The binder covers a strand face on a bacterial ChrR-like cupin domain-containing protein, along with loops near the target's N-terminus. All structures and binding effects described here are computed, with nothing measured.

Target sequence: MEPKYNFDSEHIDWTHIQDPEAWYPCDYKMAILHADPELGRLDLIVKWPPNSYCHFHRHVADTTVLVLEGEQHLTDILPDGSEGPKKVRTAGTYASSPPGNAHMEHGGPEGATVFFALHAADGKLFEMLDKDMNILATSTVEEMAQNVT

Starting binder: SDDDDDDDNALAWLEQLLRRAKILLEEVKSSPGGSSPEKAEAERAARRLIRVLEKLIERERRRRKQ

Modelled complex:
């Protein structure tokens, strides 16, 4: 599958995602900036309104973040369902980490804009989870590259 | 203006993101940890982001001159 670059559009091509079935205020915008299914890479920007969440998930790819605006808030959820420590990453912060715990992730009081660079050789990026940690869906670079069209 | 012209807000927002990305790149380059894999990935990510933002800004400026 050929790589896709979002900069070929006249504007950033935002997808607005809301999940009325979530047990938290799930509301965010996402734009895929680059996808390479053969290398297993995805670059995207996520923009959160104030205090709003993306889907409850676990990263299964190496993840590099660059916080561009506002604050990225993360709370790890441990396998027994208990909360781990909270992290707050302000604009100007970067982090790069291997796959880890499930987490709740949201924008701060003024929202957030975060660039994500994701990489996994098998192309698996993250697993969407229900409250009991069952996997509802697995997102892959190949699937996301097709949905960018 | 405040919220009635998305085109003006879009270019200003892209330019703000580019400034932030360039500052972040310099912070990554100057951060401790030498040649760690995490630092290298952050640097590569910042460089890709800058390249994309520059192209988006250039295209938006060209569009406004038409």

The binder has two helices. Helix 1 runs across target W14, E69, L68, L66 and Y94, while helix 2 passes from Y94 over D43 and F115 to the F7 loop. This design is the first baseline, and any variant that improves on the baseline replaces it.

The first design is L24I/L49Y. Binder L24, in helix 1, rests on target L66, G92, T93 and Y94, and L49, in helix 2, on L68 and F115. The variant is predicted to engage the target far less strongly than the baseline does. No reliable bound arrangement emerges. A tyrosine hydroxyl may be poorly suited to the nonpolar patch under position 49, though this pair cannot separate the mutations.

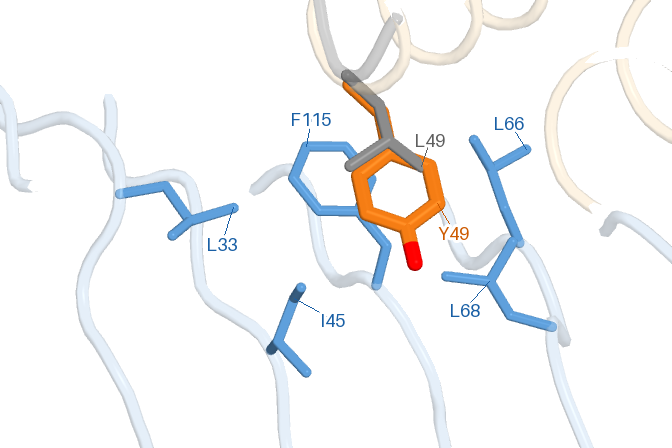
L49Y overlaid on the earlier pose near target L66, L68 and F115, with the old side chain gray, the new one orange and target residues blue. Dashes in these pictures mark polar contacts in a single prediction; the description keeps to bonds found in a majority of the models.

A46F enlarges a helix 2 alanine that only grazes target L66. For this mutation, predicted binding is much lower. The model cannot place the binder with confidence, perhaps because a phenyl ring has no room between the helix and the strands.

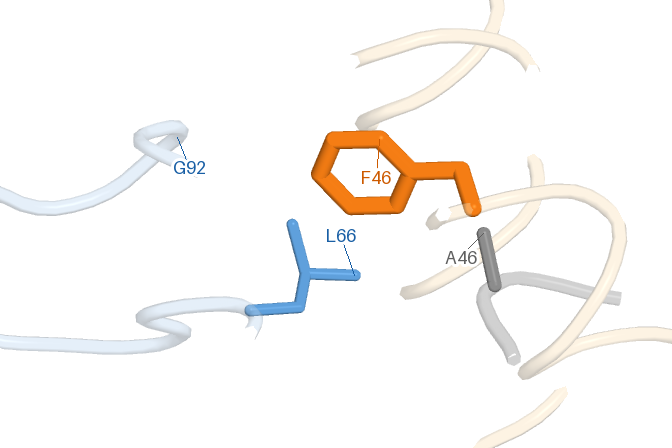
A46F beside target L66 and G92.

Consider V52Y, which replaces a helix 2 valine lying against target F7. It greatly improves predicted binding and becomes the baseline. The tyrosine meets target L33, H34, D43 and F115 and hydrogen bonds to D43, although binder L56 loses its contact with F7. The site appears to reward a ring that covers nonpolar surface while offering a hydroxyl to the carboxylate.

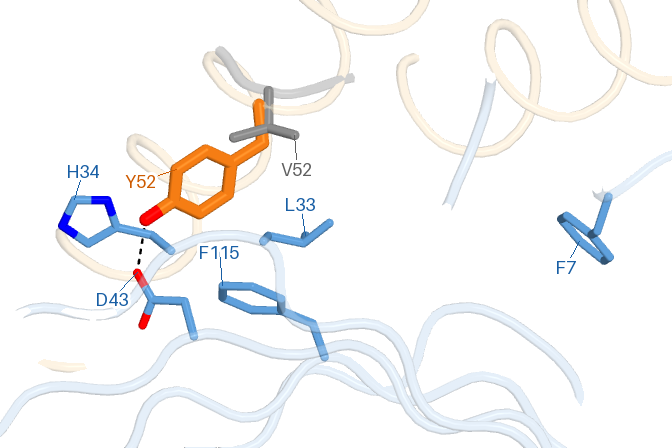
V52Y among target F7, L33, H34, D43 and F115.

N9E/Y52F alters a binder loop residue with no lasting target contact and removes the hydroxyl that Y52 offers to D43. Its predicted affinity is far below the baseline's. E9 also stays clear of the target, while F52 touches F7, L33, H34 and D43 without the hydrogen bond. Losing that bond is the likeliest cause, but the added charge at position 9 is not ruled out.

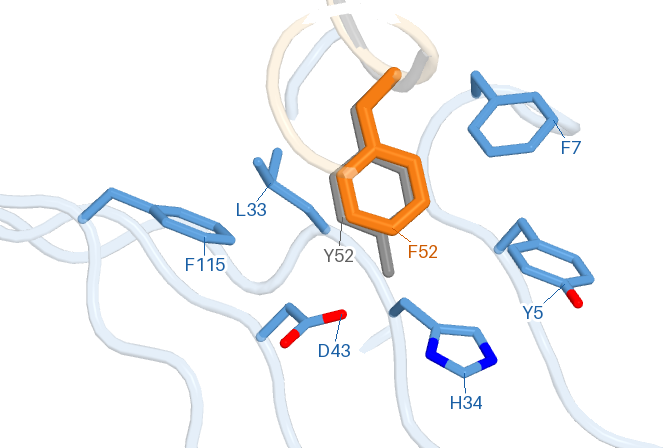
Y52F with target F7, L33, H34, D43 and F115.

N9L/L49R changes the same loop asparagine and the leucine seated on target L68 and F115. This variant is expected to bind much less strongly than the baseline, and it has no dependable pose. Burying arginine's charge among nonpolar side chains is a plausible cost, although N9L may contribute.

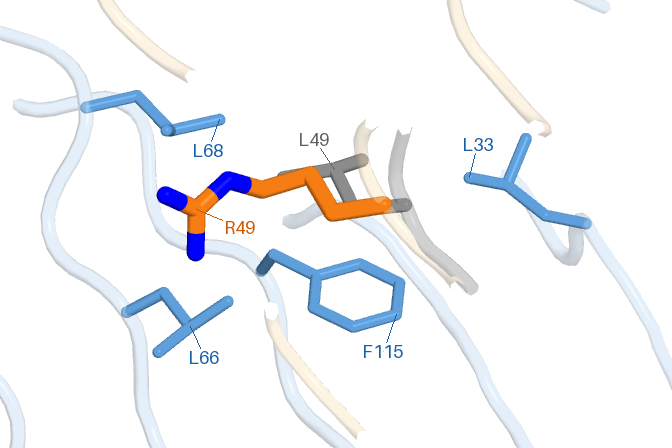
L49R overlaid on the earlier pose near target L33, L66, L68 and F115.

A45T replaces a helix 2 alanine in light contact with target T64, L66, F115 and A117. Here, computed binding is lower. Threonine presses on T64, L66 and F115. Elsewhere, binder L56 regains F7, while W13 stops packing against target E69. A branched side chain may crowd this close approach and nudge the helices, and threonine is also less suited to a helix than alanine.

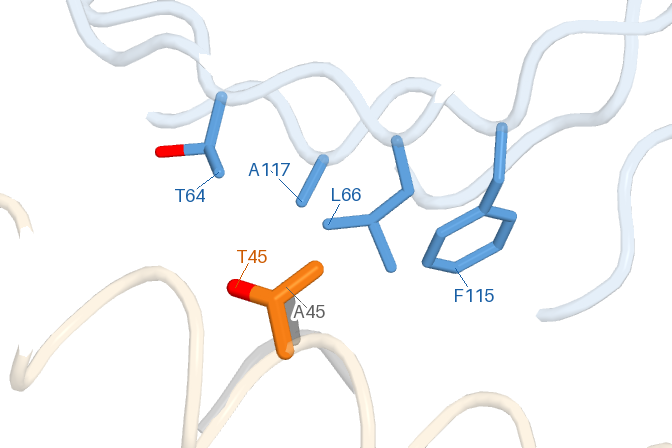
A45T facing target T64, L66, F115 and A117.

Take L56M, at a helix 2 leucine that touches target I12. It tends to leave predicted binding alone, so the baseline stands. Methionine keeps I12 and reaches L33, apparently one nonpolar side chain serving as well as another.

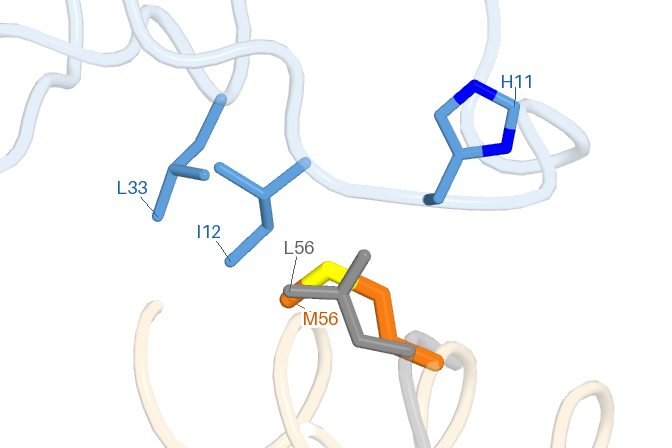
L56M near target H11, I12 and L33.

A42Y changes a helix 2 alanine that sits against target Y94. Its modelled affinity falls far below the baseline's. No convincing complex forms, which suggests that the helix passes too close to the strands here to admit a ring.

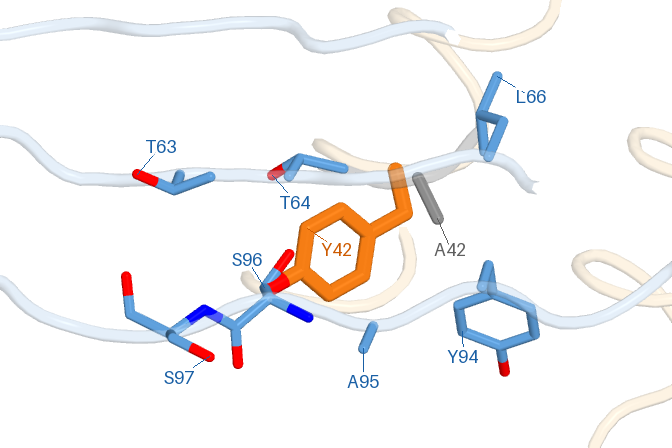
A42Y overlaid on the earlier pose near target T64, L66, Y94 and S96.

A10E/L24I makes two changes in helix 1, where A10 brushes target H11 and L24 now contacts L66 and G92. The variant is predicted to engage the target more strongly and becomes the baseline, retaining V52Y. Binder E10 only skims I12, while I24 keeps L66 and G92 and adds Y94. Isoleucine may fit this surface better, and glutamate near the start of a helix can stabilize it, but neither is tested alone. The result also points to L49Y as the likelier trouble in the first design.

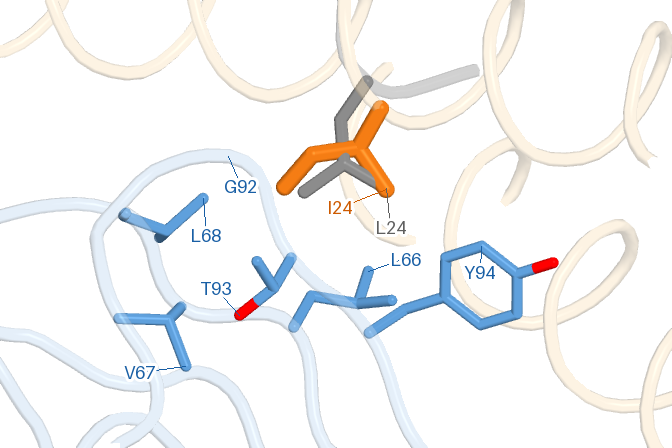
L24I against target L66, G92 and Y94.

D4Y lies in the binder's acidic N-terminal tail, where the aspartate has no persistent target contact. For D4Y, predicted binding is steady, and the mutation is not kept. The tyrosine finds no regular partner either, probably because the tail is mobile.

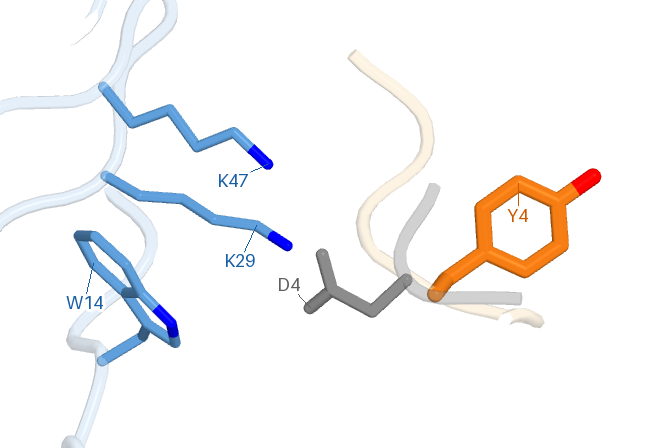
D4Y shown with target W14, K29 and K47.

Now consider R59K/R63H, near the end of helix 2. Binder R59 hydrogen bonds to the backbone of target F7 and S9 and leans on target E10, which R63 only brushes. The pair leaves computed binding about the same and is not adopted. K59 retains the E10 contact without the hydrogen bonds, and H63 makes no stable contact. Those bonds may be worth little at an edge where water competes for them.

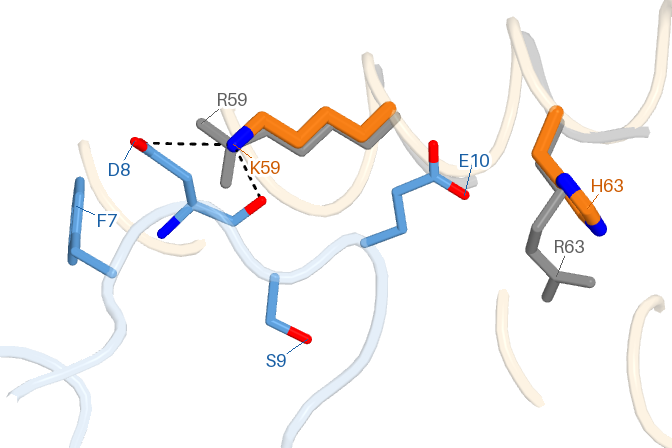
R59K/R63H beside target F7, D8, S9 and E10.

K39E/R63H combines the same histidine substitution with a charge reversal at K39, a helix 2 residue with no regular target partner. Predicted affinity is similar to that of the baseline, which stays. E39 touches and hydrogen bonds to target Y94, and H63 now hydrogen bonds to target E10. These bonds bring no evident gain, perhaps because they too are exposed.

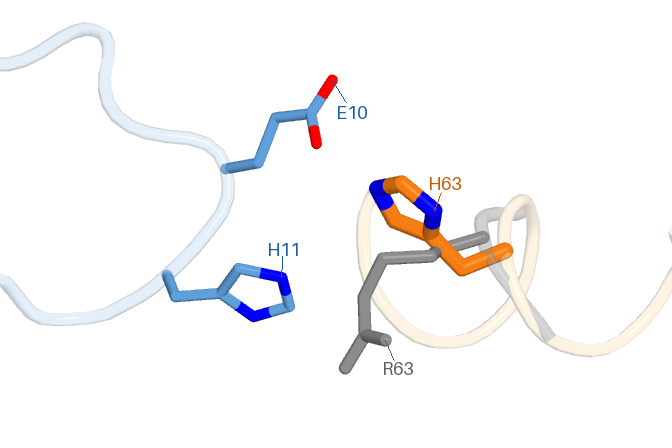
R63H near target E10 and H11.

A45T/L49F changes the alanine skimming target T64, L66, F115 and A117 and the leucine now resting on L66, L68 and F115. This design is expected to engage the target less strongly than the baseline. T45 presses closer on the alanine's neighbours, and F49 extends to L33 and I45. The loss resembles that of A45T alone, making threonine the main suspect.

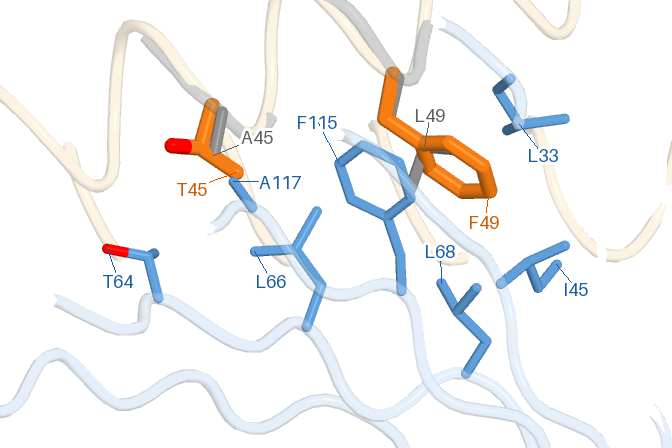
A45T/L49F over target L33, I45, T64, L66, L68, F115 and A117.

L14G removes a helix 1 side chain that lightly touches target I12. With this mutation, modelled binding is lower. Glycine only grazes F7, binder L56 loses I12, and binder R48 moves against target R41. The leucine had little direct contact to lose, so the cost may come from a more flexible helix and poorer support within the binder.

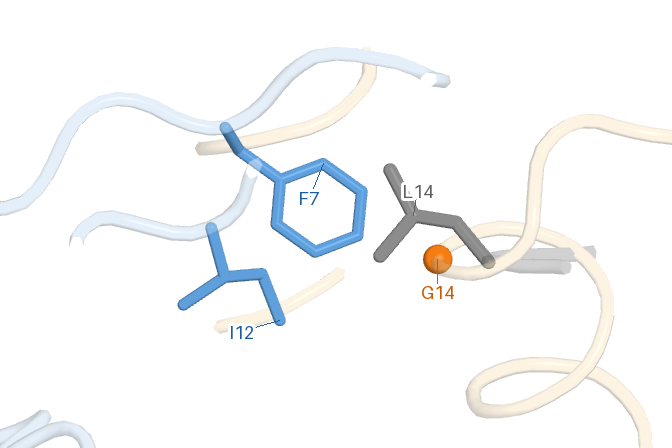
L14G near target F7 and I12.

Consider L49F alone, again replacing the leucine on target L66, L68 and F115. It leaves predicted binding essentially unchanged and is not carried forward. The ring adds L33 and I45, while binder A45 settles against T64 and R48 against target R41. This supports A45T as the cause of the paired loss. Since a ring fits here, the earlier tyrosine's problem was probably its hydroxyl.

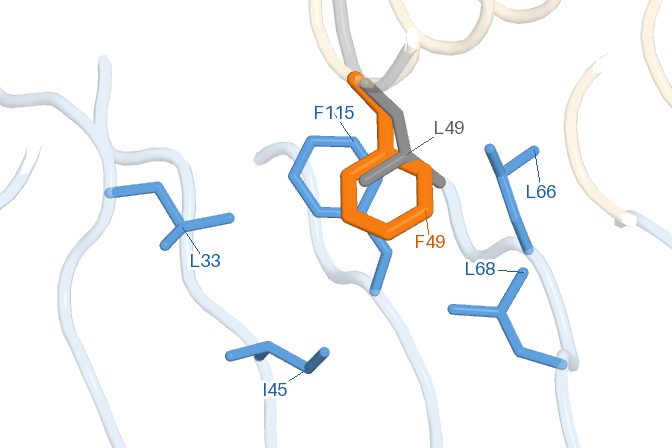
L49F among target L33, I45, L66, L68 and F115.

L56W enlarges a leucine that, in the current baseline, contacts target F7, H11 and I12. Its computed affinity is similar, so leucine stays. Tryptophan keeps F7 and I12, gives up H11 and reaches W14 and L33. As with methionine, the site seems to accept a different nonpolar shape without rewarding it.

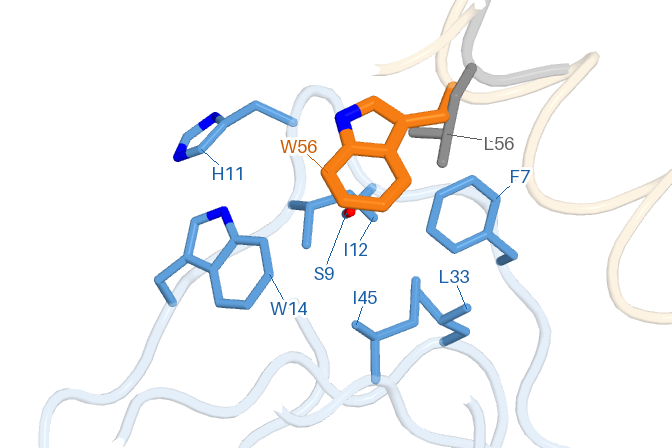
L56W with target F7, H11, I12, W14 and L33.

R59N shortens the arginine that bonds to the backbone of target F7 and S9 and touches target E10. The variant is predicted to bind about as strongly as the baseline and is not retained. Asparagine preserves the S9 bond and the E10 contact, so neither the F7 bond nor a positive charge appears essential.

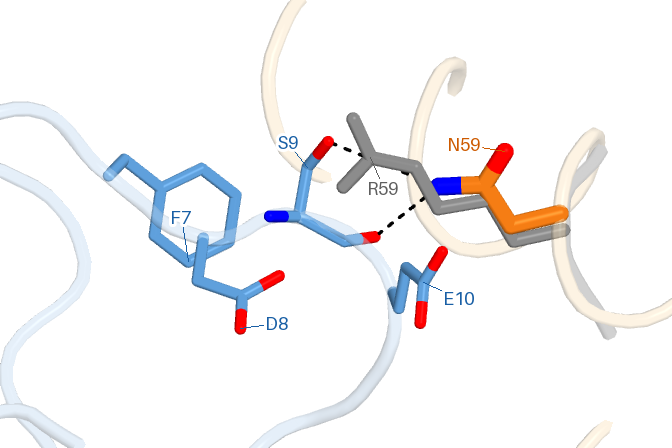
R59N beside target F7, S9 and E10.

R48Y replaces a helix 2 arginine that forms a salt bridge with target D43 but sits near the like-charged target R41. For R48Y, predicted binding is steady, and the baseline holds. Tyrosine contacts Y5, F7, L33, H34, D43 and F115 and hydrogen bonds to the L33 backbone. Binder R44 takes over both the salt bridge and the proximity to R41, and binder E41 nears D43, another like-charge pairing. Binder W13, L49 and Y52 lose touch with target W14, L66 and H34, respectively. The gains and losses plausibly cancel.

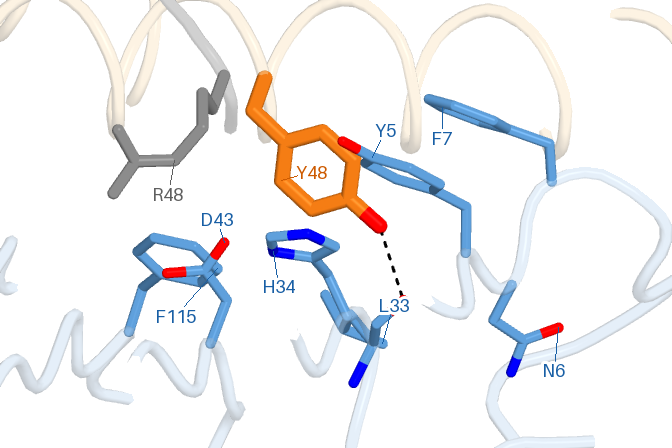
R48Y among target Y5, F7, L33, H34, D43 and F115.

The best design overall is A10E/L24I/V52Y, with a confidently modelled interface and predicted binding far better than the start's.

Final binder: SDDDDDDDNELAWLEQLLRRAKIILEEVKSSPGGSSPEKAEAERAARRLIRYLEKLIERERRRRKQ

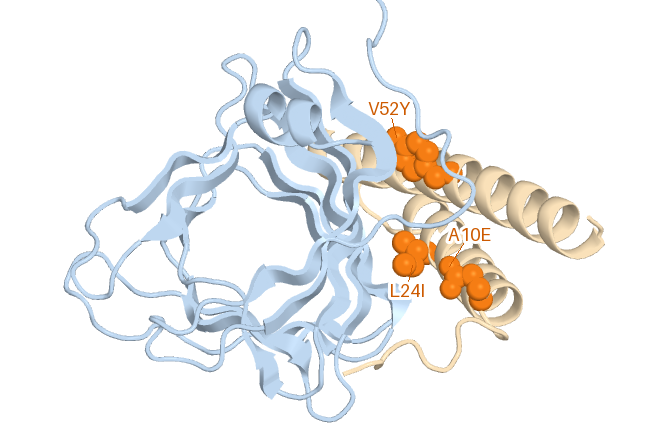
The final complex, with the target pale blue, the binder pale orange and the side chains that differ from the start as orange spheres.

For this target, the predictions favor tyrosine at binder position 52, with its ring against L33, H34 and F115 and its hydroxyl bonded to D43. Position 49 suits a nonpolar leucine or phenylalanine over L66, L68 and F115, and tyrosine and arginine appear only in much poorer designs. Isoleucine at 24, facing L66, G92 and Y94, is favored together with glutamate at 10. Binder W13, L17 and R20 hold helix 1 against target L68 and E69, though they remain untested.

Alanine is preferred at 42, 45 and 46, where helix 2 lies close to the strands, so rings at 42 or 46 and threonine at 45 are best avoided, as is glycine at 14. Position 56 accepts leucine, methionine or tryptophan, and 48 accepts arginine or tyrosine. The changes tried at 4, 39, 59 and 63 make little predicted difference, even when they add or remove hydrogen bonds.